Scientist: The target is a CcdB family protein from Alteromonadaceae, possibly just one domain of it, and the site is mostly loop. The binder is a 66-residue minibinder.

Target sequence: MNFTQFSLCEAYEQRLVILTNTLFNDVESILVAPIQIQAERILIKGLQIPLIINDTNCYVDLLDIATISKKNIKPVACSDLSEYRTAIKAGLDLLIDGF

Starting binder: SSPVLRLVAKKDDEEYLLDIIRADPEKGIFRVYVYRPDEPDNYLFVDESKSIIALIKKAIDFLNKQ

Here is the predicted structure of the unmutated complex.
């Protein structure tokens, strides 16, 4: 099964963004982060990254980053989130380096 | 001492700082202080936990209930 980095997928009734680089498409486990509806919530700048999906305010929650088996993912059509790469990488840097 | 982690929580024009310190390094206990940048002596929320993620989530939950 192939996956695309920074694409929207679904697993365990949860929307996720794929973070693992597609070059490693033969790995079993992939790194993901959940996407939640913002619904008036206060967000942690840099770790909960705002985005819009189908006119809905959502966020990537890097506080709940996880690995999952790639055989449990279902792709979602029209779901390229690569415009958020820089913000997501900055949040990963914050998690790894604290700044 | 300086915090091990300082985060910003933001909604619209409201901004809050979360300072996380090592409250007891030997027991692995952390403490979070939540405050407005312009009122650094007025802590809106303080809590302790062995889990930094739990502290962040508790601080967010507090802020979202105000």

How do they meet?

Colleague: The binder's first strand pairs with the target's backbone at Leu43 and Lys45, while its helix lies against the target's Arg41, Ile42, Ile44, Leu63 and Asp64. All the structures and shifts in binding here come from computation, with nothing measured.

Scientist: Each step alters the best design so far, the parent. What about p.Ile60Tyr/p.Asn64Ala? In the helix, Ile60 rests on the target's Ile44, and Asn64 touches Arg41 and Ile42, hydrogen bonding to the latter's backbone.

Colleague: The pair ranks worse, and no reliable pose emerges. Alanine cannot make that side-chain hydrogen bond, which may matter, but the two changes can't be separated.

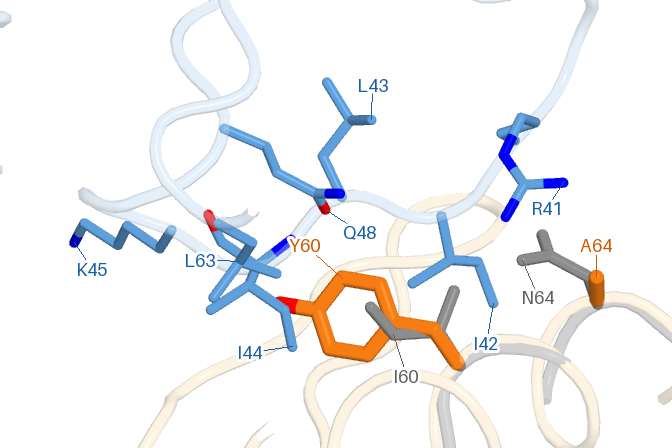
Changes p.Ile60Tyr/p.Asn64Ala laid onto the parent's pose near the target's Arg41, Ile42 and Ile44, with old side chains gray, new ones orange and target residues blue. Each close-up shows one of several predicted models, with close polar atoms joined by dashes; the text goes by what most predictions agree on, which may be fewer bonds.

Scientist: The binder's own Leu63, also helical, only grazes the target's Ile42. What does p.Leu63Ala do?

Colleague: It ranks about the same, so the parent stays. Alanine grazes Ile42 too, while the binder's Glu14 picks up that residue and its Leu18 leaves the target's Ile44. The leucine apparently contributes little in this design.

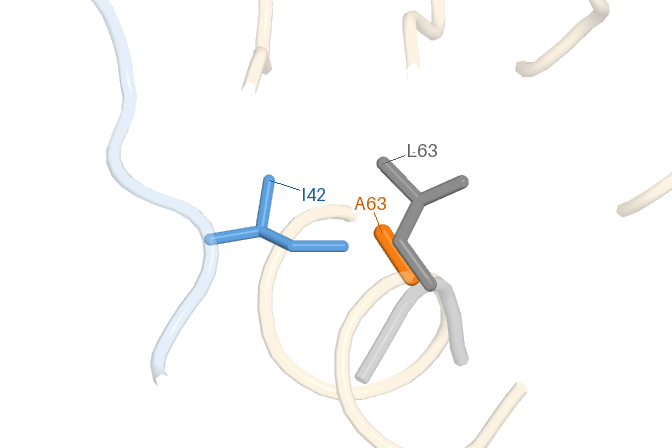
Binder change p.Leu63Ala beside the target's Ile42.

Scientist: And p.Ile56Val/p.Leu63Gln? That alters the same leucine along with helix residue Ile56, which sits against the target's Ile44 and Leu63.

Colleague: Computed binding goes down, and the binder's placement is uncertain. Valine may fall short of those hydrophobic partners, or polar glutamine may sit poorly beside Ile42.

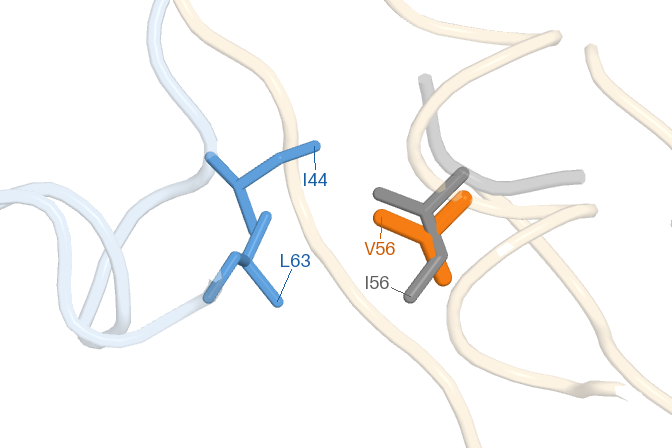
Change p.Ile56Val with the target's Ile44 and Leu63.

Scientist: In the first strand, Val8 lies against the target's Lys45 and pairs with its backbone, while Ala9 just brushes Ile42, Leu43 and Ile44. How does p.Val8Trp/p.Ala9Tyr fare?

Colleague: It is inferior by the score, with no dependable pose. Two bulky rings might keep the backbones from coming close enough to pair.

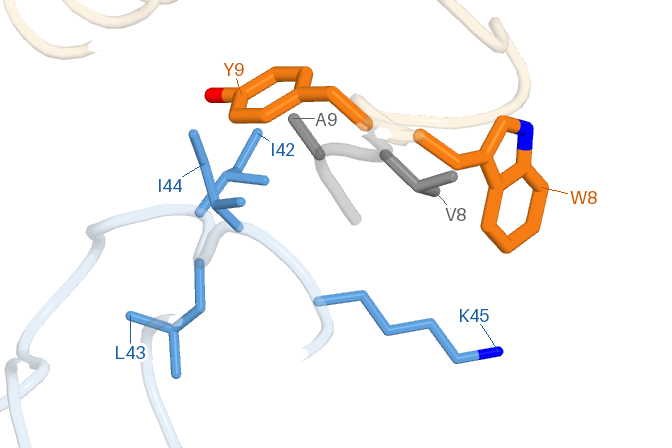
Changes p.Val8Trp/p.Ala9Tyr along the target's Ile42, Leu43, Ile44 and Lys45.

Scientist: Then p.Lys57Tyr/p.Asn64Glu? Lys57, on the helix, forms a salt bridge with the target's Asp64, and Asn64 bonds to the backbone of the target's Ile42.

Colleague: That is expected to hurt, and the model cannot place the binder with confidence. Tyrosine lacks the positive charge, and glutamate lacks asparagine's hydrogen-bond donor, so either loss could be responsible.

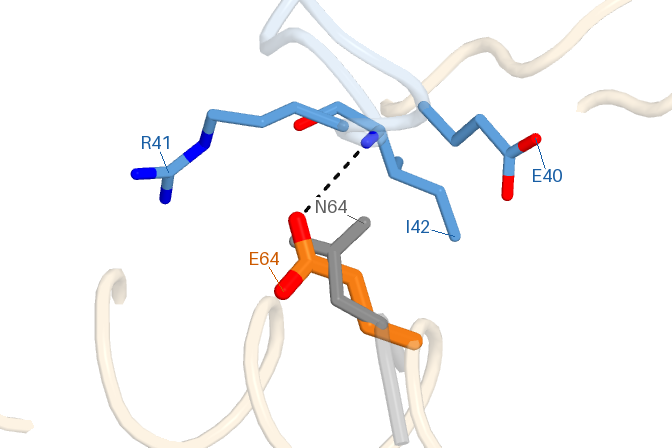
Change p.Asn64Glu near the target's Glu40, Arg41 and Ile42.

Scientist: Strand residue Lys10 meets the target only through a backbone hydrogen bond with Leu43. What happens with p.Lys10Tyr?

Colleague: The design ranks higher and becomes the parent. Tyr10 keeps the bond and also lies against the target's Leu43 and Lys45, probably because a broad ring can cover both a leucine and a lysine's hydrocarbon stem. Elsewhere, the binder's Leu5 and Leu63 settle against the target's Gly98 and Ile42 respectively, and its Leu18 leaves Ile44.

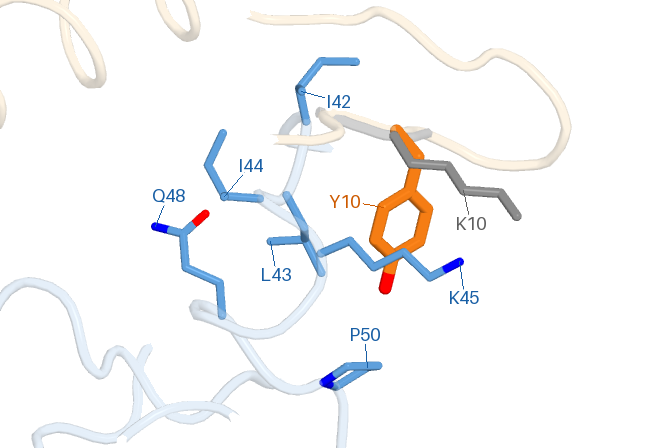
Change p.Lys10Tyr with the target's Leu43, Lys45, Gln48 and Pro50.

Scientist: What about p.Leu5Phe/p.Tyr10Val, replacing both that tyrosine and the strand leucine now touching the target's Gly98?

Colleague: This one ranks lower and yields no trustworthy pose. Valine suits a strand but is probably too short to span Leu43 and Lys45, though the larger residue at position 5 could also be at fault.

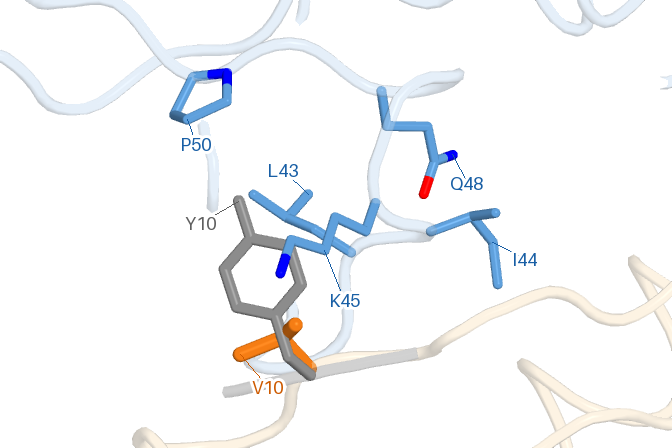
Change p.Tyr10Val facing the target's Leu43 and Lys45.

Scientist: Further along the strand, the parent's Lys11 rests on the target's Glu40 and Ile42. Does p.Lys11Arg make a difference?

Colleague: Computed binding goes up sharply, and the change is carried forward. Arg11 keeps both contacts and hydrogen bonds to the Glu40 backbone, as lysine did in the starting design but not in the parent. With the charge unchanged, arginine's reach and extra donors plausibly hold that bond more steadily.

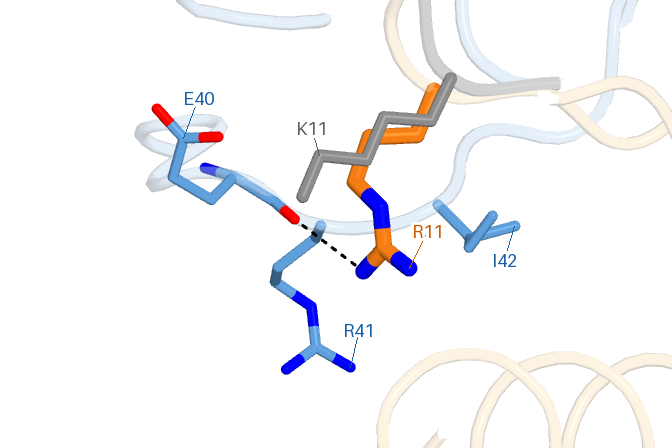
Change p.Lys11Arg beside the target's Glu40, Arg41 and Ile42.

Scientist: And p.Lys57Val/p.Leu63Phe? Lys57 still pairs with the target's Asp64, and the binder's Leu63 leans on the target's Ile42.

Colleague: It ranks far worse, without a credible pose. Both steps that remove Lys57 go down, which suggests the salt bridge matters, but each includes a second change, here a ring that may crowd Ile42.

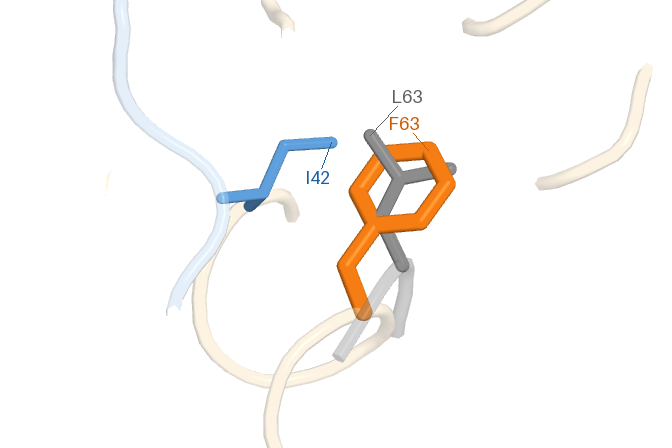
Binder change p.Leu63Phe next to the target's Ile42.

Scientist: Suppose the strand takes p.Tyr10Glu/p.Arg11Lys. Tyr10 covers the target's Leu43 and Lys45, and Arg11 bonds to its Glu40 backbone.

Colleague: The result is far inferior by the score. Glu10 retains the backbone pairing and touches Lys45, but no longer covers Leu43. Lys11 contacts Glu40, Arg41 and Ile42 without the hydrogen bond. Undoing the arginine likely explains much of the drop, given its effect alone, and losing the ring may add to it.

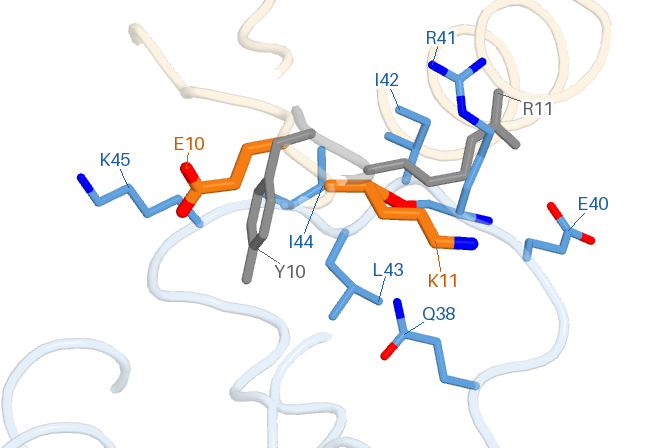
Changes p.Tyr10Glu/p.Arg11Lys along the target's Glu40, Arg41, Ile42, Leu43 and Lys45.

Scientist: How about p.Tyr10His/p.Ile60Tyr? That swaps the ring on the target's Leu43 and Lys45, and the isoleucine on its Ile44.

Colleague: Together they rank lower. His10 keeps the backbone bond and Lys45 but loses its packing on Leu43. Tyr60 hydrogen bonds to the target's Arg41 and Tyr59 and lies against Ile44 and Gln48, while the binder's Ala9 and Lys57 gain contacts too. Uncovering Leu43 may outweigh all that, or the tyrosine may fit less well than it appears to.

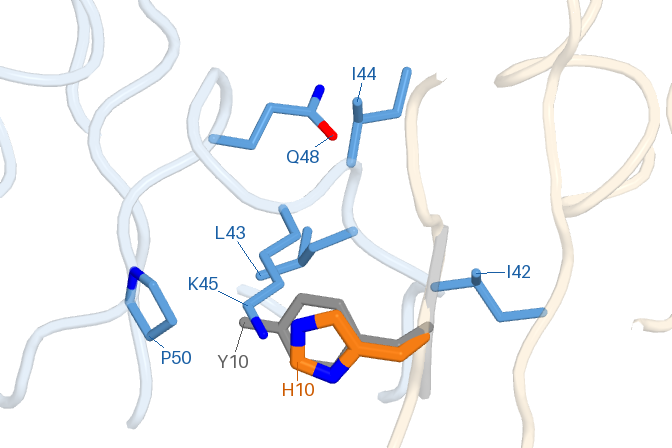
Change p.Tyr10His near the target's Leu43 and Lys45.

Scientist: What of p.Leu63Glu/p.Asn64Tyr? Both helix residues touch the target's Ile42, and Asn64 also contacts Arg41 and bonds to the Ile42 backbone.

Colleague: That is expected to hurt badly. Glu63 finds no lasting partner, and Tyr64 touches only Ile42, with no hydrogen bond. The binder's Tyr10 also slips off Leu43. New salt bridges from its Arg11 to the target's Glu40 and its Asp61 to Arg41, plus Leu18 returning to Ile44, don't compensate. Exposed charge pairs may be worth less here than close packing and a bond to the backbone.

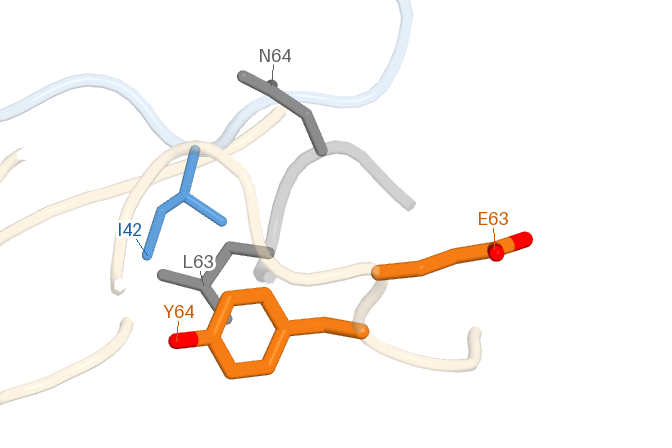
Changes p.Leu63Glu/p.Asn64Tyr by the target's Ile42, with the old binder laid onto the new pose.

Scientist: Consider p.Arg22Thr/p.Ile60Trp. Arg22, in the second strand, has no stable contact with the target, and Ile60 touches just Ile44.

Colleague: The pair is superior by the score, and both changes are kept. Thr22 also stays clear of the target. Trp60 spreads across the target's Arg41, Ile44, Gln48 and Tyr59, with hydrogen bonds to Gln48 and the Ile42 backbone. The binder's Lys57 gains the target's Leu63, while Ile56 loses Ile44. A large ring with a donor seems suited to this partly polar patch, though tryptophan isn't tried without the threonine.

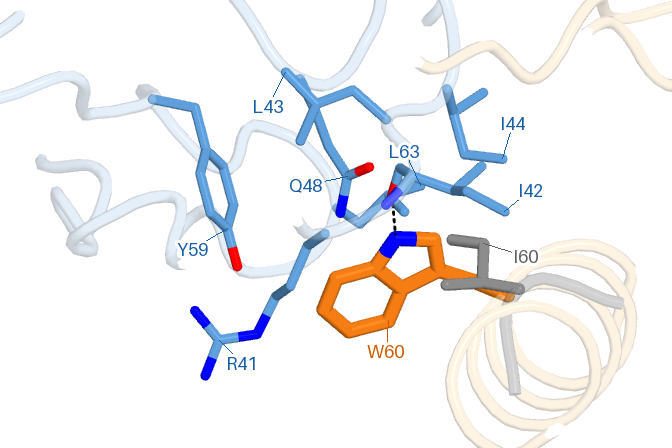
Change p.Ile60Trp among the target's Arg41, Ile42, Ile44, Gln48 and Tyr59.

Scientist: Neither Asp12, in a binder loop, nor Lys58, on the helix, keeps hold of the target. What comes of p.Asp12Gly/p.Lys58Leu?

Colleague: It ranks better and is the new parent. Neither replacement makes a persistent contact, although Trp60 now also presses on the target's Ile42. The contacts don't really explain the gain. Glycine might ease the turn, or leucine might steady the helix.

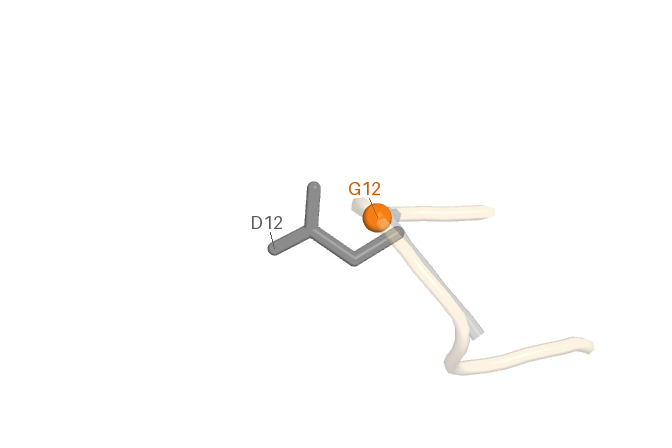
Change p.Asp12Gly, with no target residue close enough to be drawn.

Scientist: Ile56 now touches only the target's Leu63. What about p.Ile56Tyr?

Colleague: Computed binding goes down. Tyr56 trades that leucine for the target's Ile44. The binder's Leu7, Ala9 and Leu18 gain contacts, but its Leu5 loses packing on the target's Phe99, Val8 on Lys45, and Trp60 on Ile42. The ring appears to shift the interface into a poorer fit.

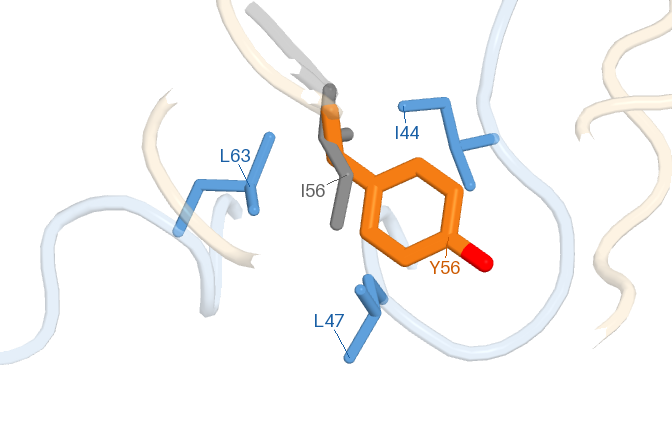
Change p.Ile56Tyr with the target's Ile44, Leu47 and Leu63.

Scientist: And p.Ala9Val, where the strand's alanine skims the target's Ile42, Leu43 and Ile44?

Colleague: It ranks much lower. Val9 does nestle against Ile42 and Ile44, but three helix residues give up packing: Ile56 on the target's Leu63, Trp60 on Tyr59, and Asn64 on Ile42. Even two extra methyl groups may wedge the helix away, which would also fit the earlier result involving tyrosine here.

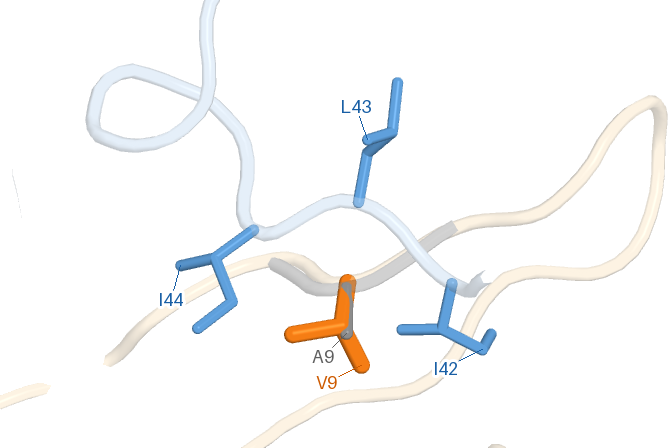
Change p.Ala9Val against the target's Ile42, Leu43 and Ile44.

Scientist: How does p.Ile56Met/p.Trp60Ser do? Ile56 rests on the target's Leu63, and Trp60 has its broad patch and its bonds to Gln48 and Ile42.

Colleague: It ranks worse, so the parent stands. Met56 reaches the target's Leu47, Leu63 and Phe99, but Ser60 makes only glancing contact with Arg41, Ile42 and Ile44. Losing the tryptophan's surface and hydrogen bonds probably costs more than methionine can return.

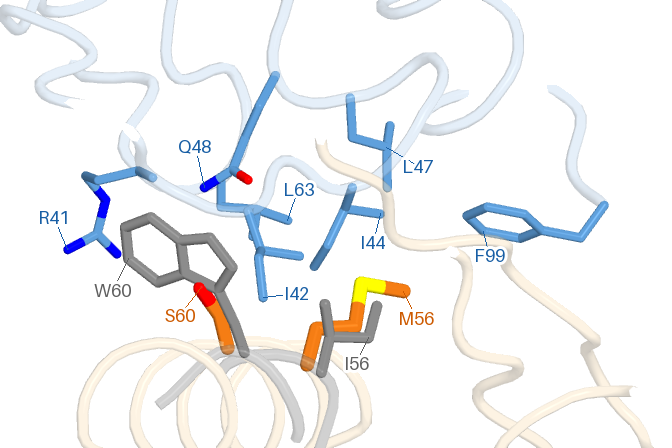
Changes p.Ile56Met/p.Trp60Ser near the target's Arg41, Ile42, Ile44, Leu47, Gln48, Leu63 and Phe99.

Scientist: Which design is best overall?

Colleague: The one carrying p.Lys10Tyr/p.Lys11Arg/p.Asp12Gly/p.Arg22Thr/p.Lys58Leu/p.Ile60Trp. It ranks far higher than the start, and its interface is predicted with confidence.

Final binder: SSPVLRLVAYRGDEEYLLDIITADPEKGIFRVYVYRPDEPDNYLFVDESKSIIALIKLAWDFLNKQ

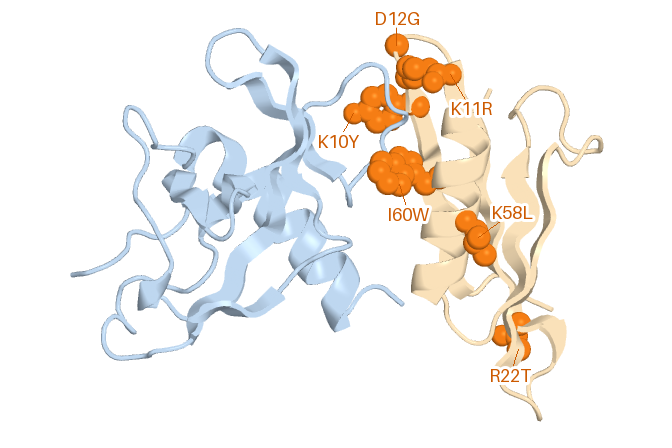
The whole final complex, with the target pale blue, the binder pale orange and the side chains that differ from the start as orange spheres.

Scientist: So what does this target want from a binder?

Colleague: The predictions favor a strand whose positions 8 and 10 pair with the target's backbone at Lys45 and Leu43. The clearest side-chain preferences are tyrosine at 10, covering those two residues, and arginine at 11, bonding to the Glu40 backbone. On the helix, with less direct evidence, they favor tryptophan at 60 across the target's Arg41, Ile44, Gln48 and Tyr59, asparagine at 64 bonding to the Ile42 backbone, and lysine at 57 opposite Asp64. The binder's Leu5, Leu7, Tyr16, Ile56 and Leu63 complete the hydrophobic contact.

They disfavor anything larger than alanine at binder position 9, an aromatic ring in place of Ile56, and probably smaller residues at 10 or 60 that leave the target uncovered. Above all, avoid adding a contact in one spot at the cost of the strand and helix fitting the loop together.